# Shaping a nanobody against a viral DUF4326 protein

The target, a viral DUF4326 domain-containing protein: MEYITPVLINRHKGEFDVYIGRGTIWGNPHPIDPGQGISRQISIEMYREHLYKCLEDGTITVKDVLSLSGKRIGCSCSPLPCHGDVIIEVFNCIVEMLEE

The starting binder, a nanobody: QVQLQESGGGLVQAGGSLRLSCTTSGFNGWLYILSWFRQAPGEEREFVGVIVSTVDHRRYADSVKGRFTISRDNAKNTFYLQMNSLKTEDTAVYYCARRKILRPGKRDPSDYSPWGQGTQVTVSS

Structure prediction before any mutation:
């Protein structure tokens, strides 16, 4: 099967197929919070750890990640860096491992 | 604490076979991206193969394709490297390691944690 990298869309600026924000399995439970010392970069790194744990315990599966193939994934942050970049990074890593 | 331990190394004649084991502990999940590496004296660690356990997908270095096979026994929390048709150039310390960082690209050792302590395989002519 051929996999197509999902495209990150700002939900306020375009149509999307899958929302990846709050209230979904893809949401980042570690939002930017300057009062707690959580910068955008730190929030994204905390999300990376969160996503890896979800894959390990099965709350998000490899099949869930691959289901994003060819989809427009909607966030509130693009073009600024966000947790959606981590989802795409993991997607591409998994696809690389599955294809020869 | 996630821990890996290799076993099953030893001395074998060229053309022979060995099966290495990588026993896992402290894993609470079911997604493992587990790789085998090897290192000969004076050389850098070399990728041997990988298994993505949830989809049962395996890849191998060109130098071992067709001779080595990775498998998993879920009941024993153990991964195996079956090595057939061994050659003297397969002599190395063999390591298992878990891919920790899921980003595309090269197999940088810093992307893996933990590592096992290694098991010596020596292939004599």
């Amino acid at each position: 099967m051929e996999y197509i990298t999902p495209v990150l869309i700002n939900r306020h600026k375009g149509e999307f197929d899958v929302y990846i924000g709050r209230g979904t399995i893809w949401g980042n439970p570690h939002p930017i919070d300057p009062g707690q010392g959580i910068s955008r970069q730190i929030s994204i790194e905390m999300y990376r750890e969160h996503l890896y744990k979800c894959l390990e315990d099965g709350t998000i599966t490899v099949k869930d990640v691959l289901s994003l193939s060819g989809k427009r994934i909607g966030c509130s942050c693009s073009p600024l860096p966000c947790h959606g970049d981590v989802i795409i990074e993991v997607f591409n890593c998994i696809v690389e491992m599955l294809e020869e | 604490q996630v821990q890996l331990q290799e076993s099953g190394g030893g001395l074998v004649q060229a053309g022979g076979s060995l099966r290495l084991s990588c026993t896992t502990s402290g894993f609470n999940g079911w997604l493992y991206i587990l790789s085998w590496f090897r290192q000969a004296p004076g050389e850098e660690r070399e990728f041997v193969g990988v298994i993505v356990s949830t989809v049962d997908h395996r890849r191998y270095a060109d130098s071992v394709k067709g001779r080595f096979t990775i498998s998993r026994d879920n009941a024993k929390n153990t991964f195996y490297l079956q090595m057939n048709s061994l050659k003297t150039e397969d002599t190395a310390v063999y390591y298992c390691a878990r891919r920790k960082i899921l980003r595309p690209g090269k197999r940088d050792p810093s992307d893996y944690s933990p590592w096992g302590q290694g098991t010596q395989v020596t292939v004599s002519s």

The site is mostly helical. One stretch of the target presents Y52, L55, E56 and V62, while another, from E89 to E100, mixes acidic residues with the hydrophobic C93, M97 and L98. The nanobody meets them with its three binding loops, CDR1, CDR2 and CDR3.

All structures and changes in binding here are computed, not measured. Each design alters the running best, initially the starting binder. Swaps are always in the binder, and numbering is sequential along each chain rather than by an antibody scheme.

## Around the three loops

Is W to G at position 30 harmful or helpful to the complex?

Prediction: Harmful. In CDR1, W30 lies against target D57 and G58 and hydrogen bonds to the backbones of E56 and D57. Glycine removes the ring and adds flexibility, either of which might explain why this design cannot be placed reliably.

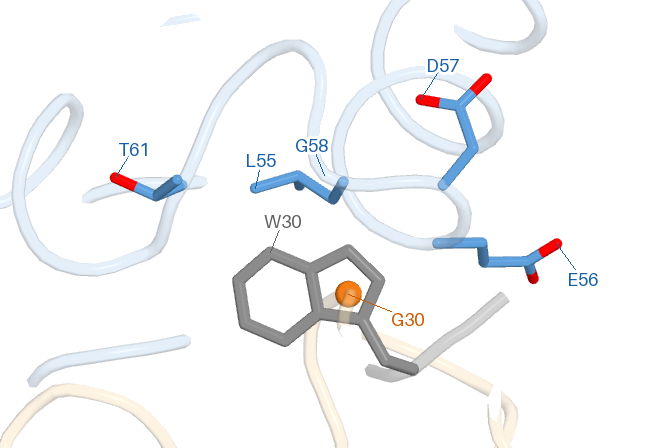
W to G at position 30 near target E56, D57 and G58, with the old side chain gray, the new residue orange and the target blue. Throughout, dashed lines are the polar contacts of just the one model drawn; the text follows the consensus of the predictions, so the two can differ.

Can R to Y at position 103 be regarded as beneficial for engaging the target?

Prediction: No, it is detrimental. R103 in CDR3 rests against target E89, while tyrosine leaves the binding arrangement uncertain. A positive charge probably suits that acidic neighbor better than a neutral ring.

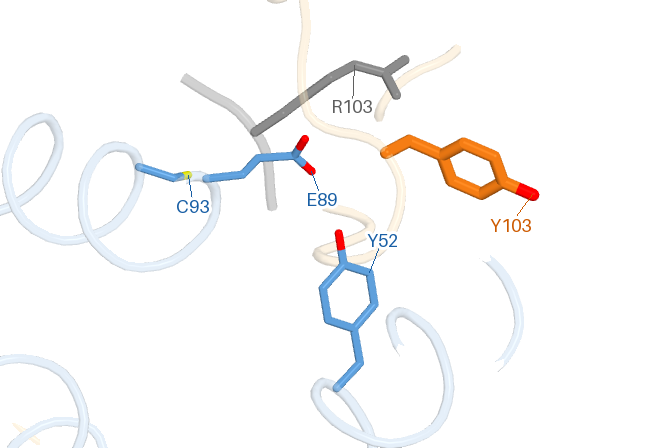
R to Y at position 103, overlaid on the earlier pose, near target Y52, E89 and C93.

If you try T to I at position 54, what outcome would you anticipate?

Prediction: A decline. T54 in CDR2 only grazes target V62, and the isoleucine design has no dependable structure, so the contacts leave this unexplained.

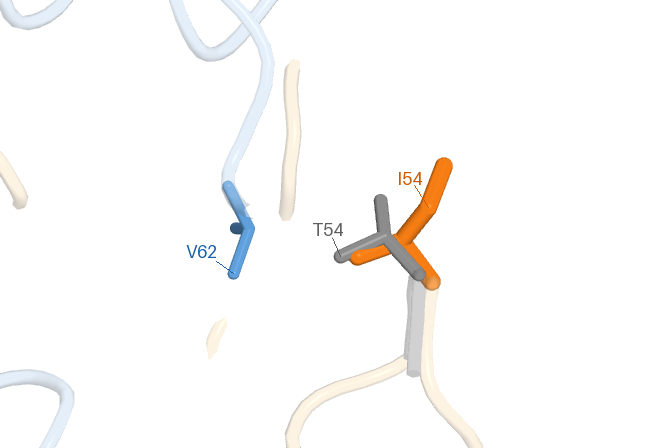
T to I at position 54, overlaid on the earlier pose, beside target V62.

Would L to I at position 102, with G to R at position 105, strengthen the binder's grip?

Prediction: No, the grip weakens. In CDR3, L102 nestles against target Y52, V90 and C93, and the G105 backbone hydrogen bonds to target E96. The new contacts are uncertain, and either swap could be responsible.

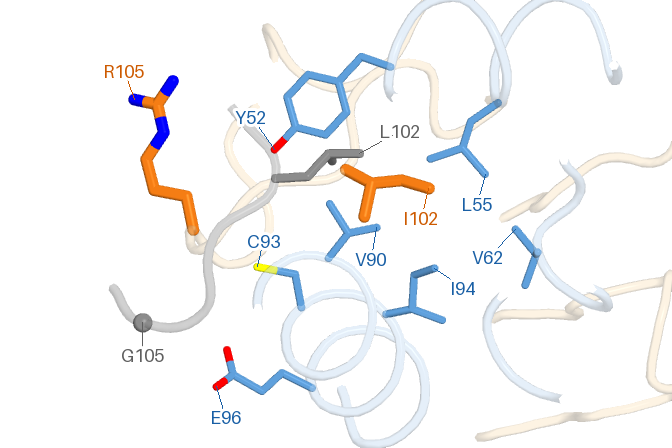
L to I at position 102 and G to R at position 105, near target Y52, V90, C93 and E96.

Does G to Y at position 105 harm or help the complex?

Prediction: It harms it greatly. Glycine brings its backbone within hydrogen bonding reach of target E96, whereas tyrosine yields no convincing fit. A bulky ring may disturb the loop's shape.

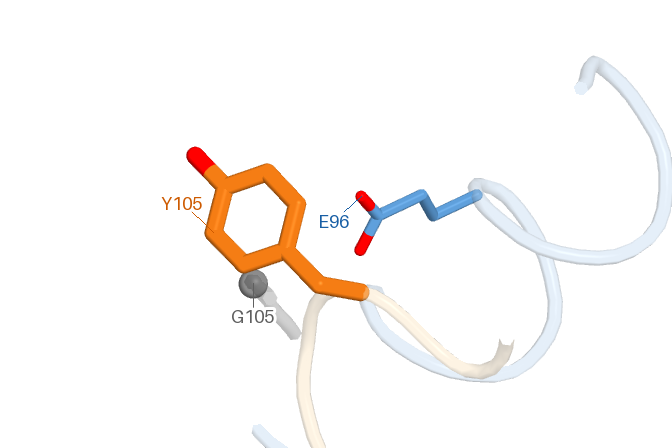
G to Y at position 105 beside target E96.

Is pairing H to M at position 57 with P to I at position 104 beneficial?

Prediction: No, it is detrimental. H57 in CDR2 touches target L98 and hydrogen bonds to its backbone, while P104 in CDR3 sits against target E89, N92 and C93. The new complex is unresolved, and losing either histidine's polarity or proline's rigidity could matter.

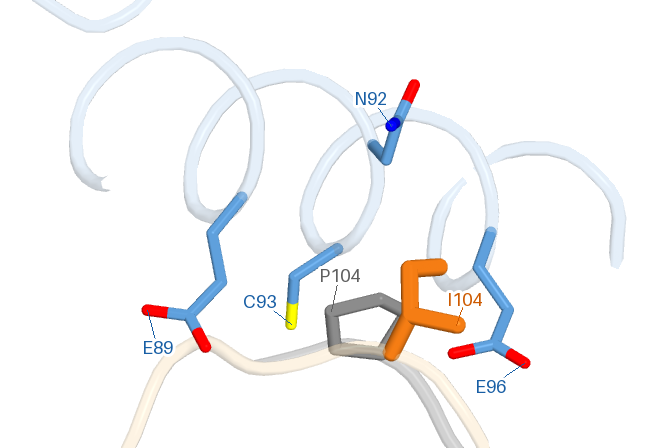
P to I at position 104 near target E89, N92 and C93.

What would you expect from H to R at position 57?

Prediction: An improvement, making this the running best. Arginine stays against target L98 and hydrogen bonds to target Y3, plausibly thanks to its longer reach. Binder R59 gains a hydrogen bond to the L98 backbone, although binder L31 slips away from target L55 and V62.

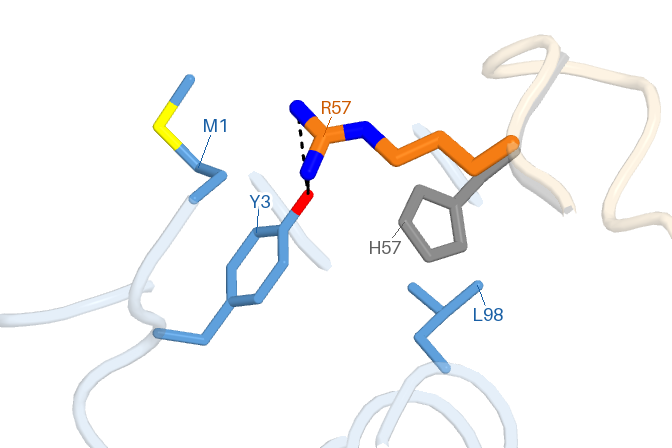
H to R at position 57, with the old binder overlaid on the new pose, near target M1, Y3 and L98.

## CDR3 and its surroundings

With R57 carried forward, would P to R at position 104 tighten the grip?

Prediction: No, it loosens it severely. Proline's compact ring fits against target E89, N92 and C93, but arginine gives no trustworthy placement. Even with acidic residues nearby, shape seems to matter more here than added charge.

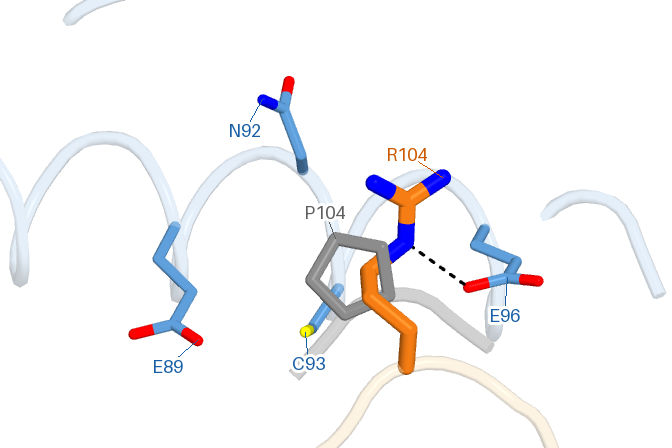
P to R at position 104 near target E89, N92, C93 and E96.

Is Y to H at position 32, together with R to L at position 99, harmful or helpful?

Prediction: Neither; it is roughly neutral, and the running best stays. Histidine gives up the CDR1 tyrosine's contact with target L55 and V62, while leucine touches target M97 as arginine does. Binder R57 loses its bond to target Y3, but a new salt bridge from binder R107 to target E96 may compensate.

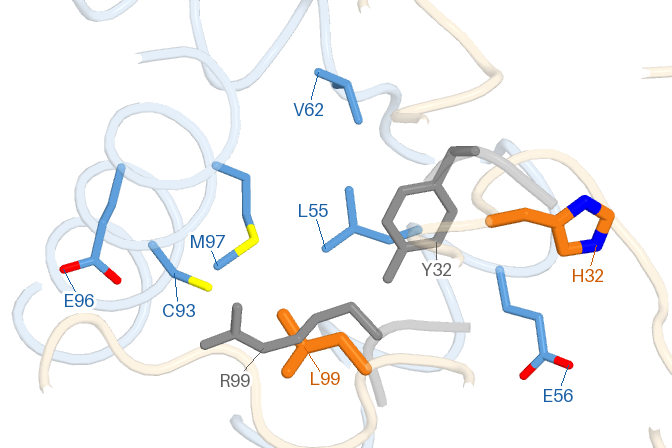
Y to H at position 32 and R to L at position 99, near target L55, V62 and M97.

Does L to K at position 102 benefit engagement of the target?

Prediction: No, it is detrimental. Leucine fits against target Y52, V90 and C93, with a backbone hydrogen bond to Y52. Lysine merely brushes the surface, and the binder shifts. This hydrophobic patch probably resists burying a charge.

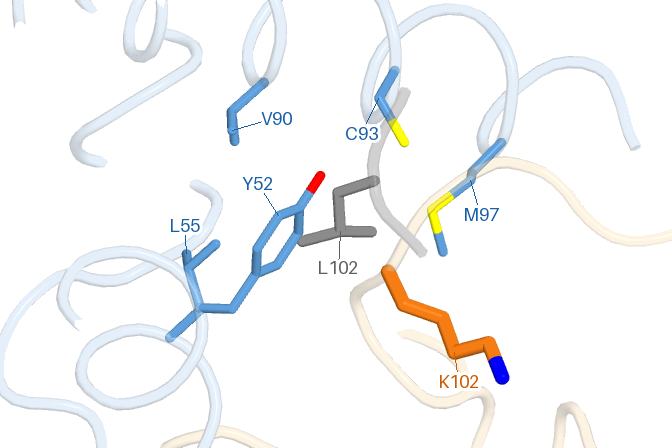
L to K at position 102 near target Y52, V90, C93 and M97.

What would you anticipate from R to E at position 103 plus P to N at position 104?

Prediction: A steep decline. In the running best, R103 forms a salt bridge with target E89, despite the target's positive R48 nearby. The variant has no reliable pose. Glutamate may repel E89, but that cannot be separated from losing proline's packing.

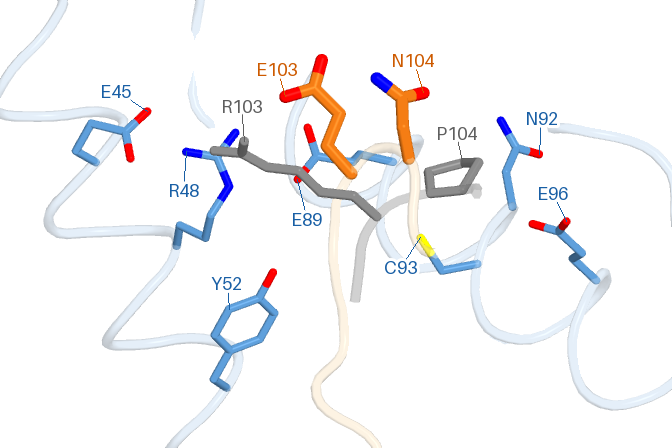
R to E at position 103 and P to N at position 104, near target R48, E89 and N92.

Would V to L at position 50 strengthen the binder's hold?

Prediction: No, it weakens it greatly. V50 in CDR2 hardly reaches target M97, and leucine's contacts cannot be established. So marginal a contact does not explain so large a loss.

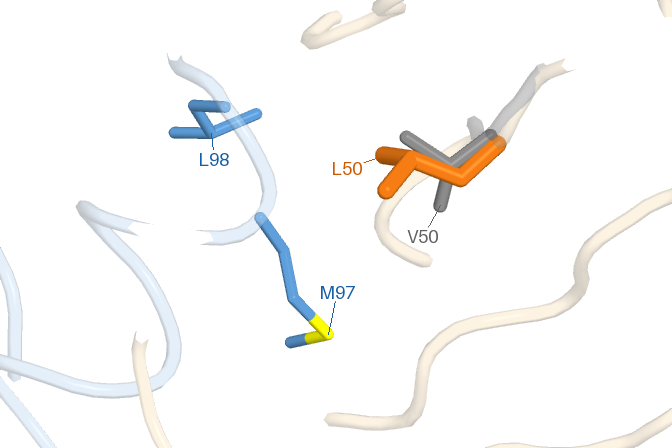
V to L at position 50, overlaid on the earlier pose, near target M97 and L98.

Is R to L at position 103 harmful or helpful?

Prediction: Very harmful. Leucine cannot reproduce arginine's salt bridge with target E89, and no clear arrangement emerges. Alongside the tyrosine and glutamate designs, this suggests the positive charge matters.

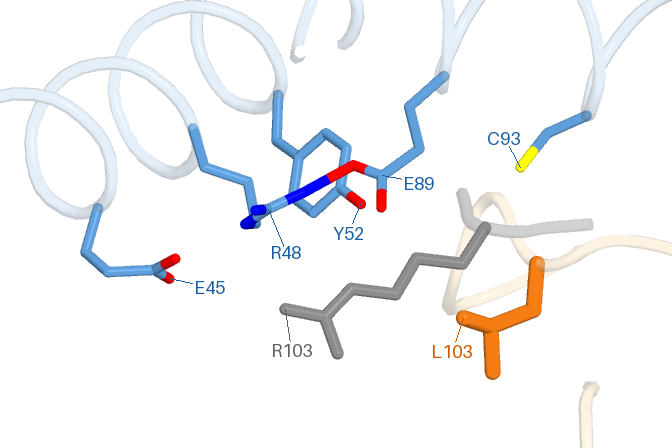
R to L at position 103 near target R48, Y52 and E89.

Can L to I at position 102, on its own, count as beneficial?

Prediction: No, it is strongly detrimental. Leucine's fit against target Y52, V90 and C93 gives way to an uncertain complex. Isoleucine is the same size but branches closer to the backbone, so hydrophobicity alone appears insufficient.

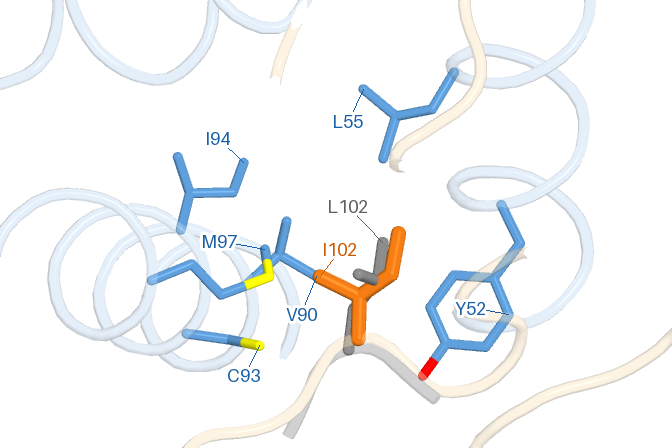
L to I at position 102 near target Y52, V90 and C93.

If you combine G to K at position 105 with R to Y at position 107, what follows for binding?

Prediction: A decline. Lysine keeps the backbone hydrogen bond to target E96, but tyrosine loses arginine's bond to the backbone of target M97. That loss may contribute, though neither swap is tested alone.

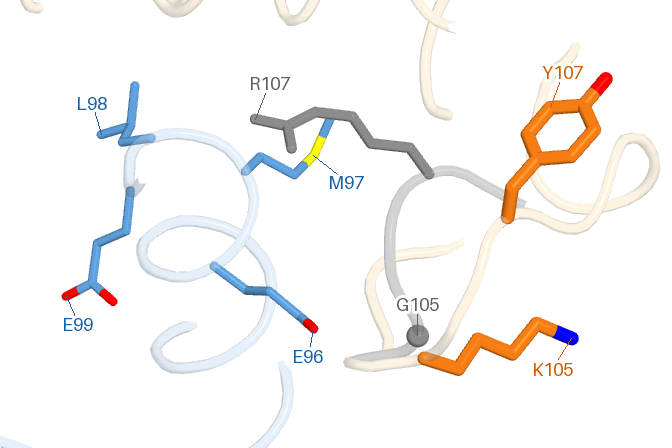
G to K at position 105 and R to Y at position 107, near target E96 and M97.

## The surface around target L55 and E56

Would W to G at position 30 strengthen the grip now that the binder carries R57?

Prediction: Yes, greatly, and this becomes the running best. Glycine keeps the backbone hydrogen bond with target E56. Binder L31 now meets target L55 and bonds to it backbone to backbone, while binder N28 reaches target D57. Removing the ring may let CDR1 settle closer, although R57 loses its bond to target Y3. The same swap fares poorly in the starting binder, so its effect depends on context.

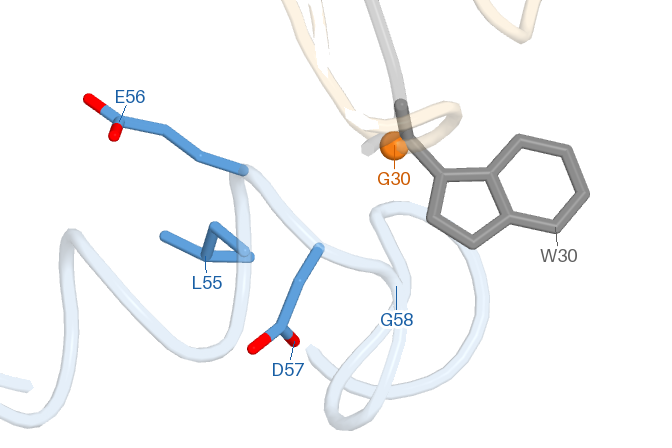
W to G at position 30 near target L55, E56 and D57.

With G30 carried forward, does L to Y at position 31 harm or help?

Prediction: It harms the complex. Tyrosine keeps leucine's backbone bond to target L55 and its packing against L55 and V62. Elsewhere, binder R57 trades a bond to the target's L98 backbone for one to Y3. The contacts offer no clear cause.

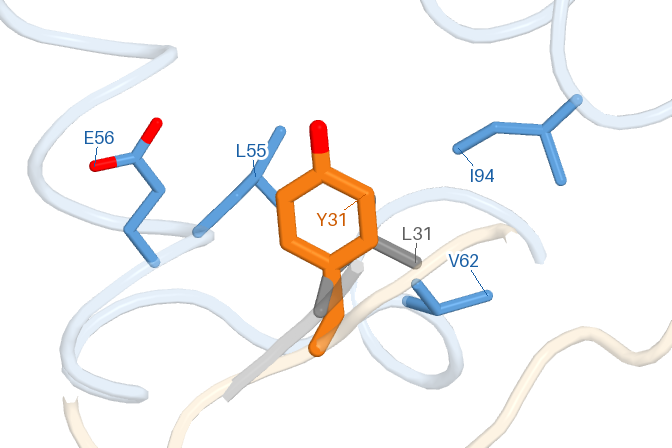
L to Y at position 31 near target L55, E56 and V62.

Can T to G at position 54 with L to F at position 102 be regarded as beneficial?

Prediction: Yes, and both swaps enter the running best. Phenylalanine keeps the backbone bond to target Y52 and the packing against Y52 and C93, while exchanging target V90 for L55 and E56. Glycine drops threonine's faint touch on target V62. The broader ring is a plausible explanation, but neither swap can take sole credit.

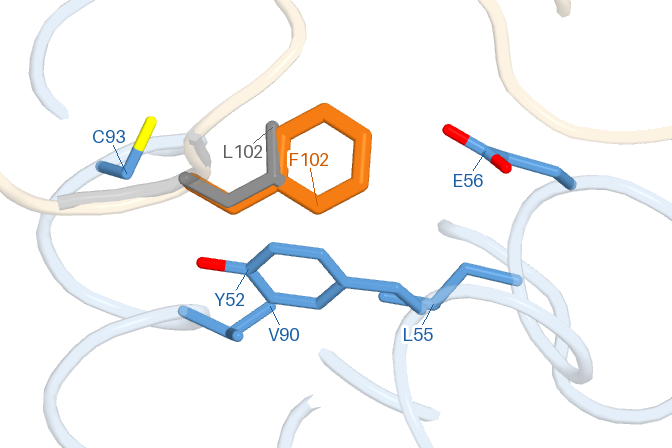
L to F at position 102 near target Y52, L55, E56 and C93.

## The whole interface

The best design overall carries G30, G54, R57 and F102, and is predicted to bind far better than the start, with a confidently modelled interface.

Its sequence: QVQLQESGGGLVQAGGSLRLSCTTSGFNGGLYILSWFRQAPGEEREFVGVIVSGVDRRRYADSVKGRFTISRDNAKNTFYLQMNSLKTEDTAVYYCARRKIFRPGKRDPSDYSPWGQGTQVTVSS

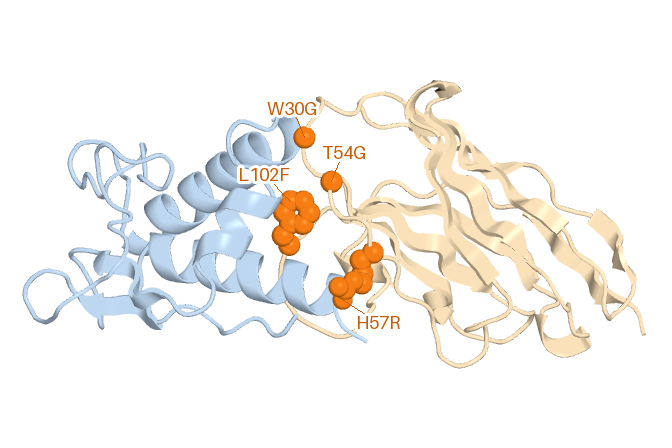
The final complex, with the target pale blue, the binder pale orange and side chains that differ from the start as orange spheres.

The predictions favor a CDR3 that matches the target in shape and charge. Binder position 102 suits leucine, or phenylalanine as tested alongside G54, against target Y52 and C93. Position 103 favors arginine beside target E89, 104 a rigid proline against target N92, and 105 a glycine whose backbone meets target E96.

In CDR1, they favor glycine at 30 once R57 is present, and leucine at 31, with backbone bonds to target E56 and L55. Arginine is preferred at 57, though it has no steady contact in the final model. Hydrophobic binder residues I33, V52 and V55 cover target M97, L98 and V62, while binder R98 and the framework's K65 form salt bridges with target E56 and E100, respectively.

The predictions argue against lysine or isoleucine at 102, losing the positive charge at 103, replacing proline at 104, and tyrosine at 31 or 105. They also disfavor leucine at 50 and isoleucine at 54, even though those positions scarcely reach the target.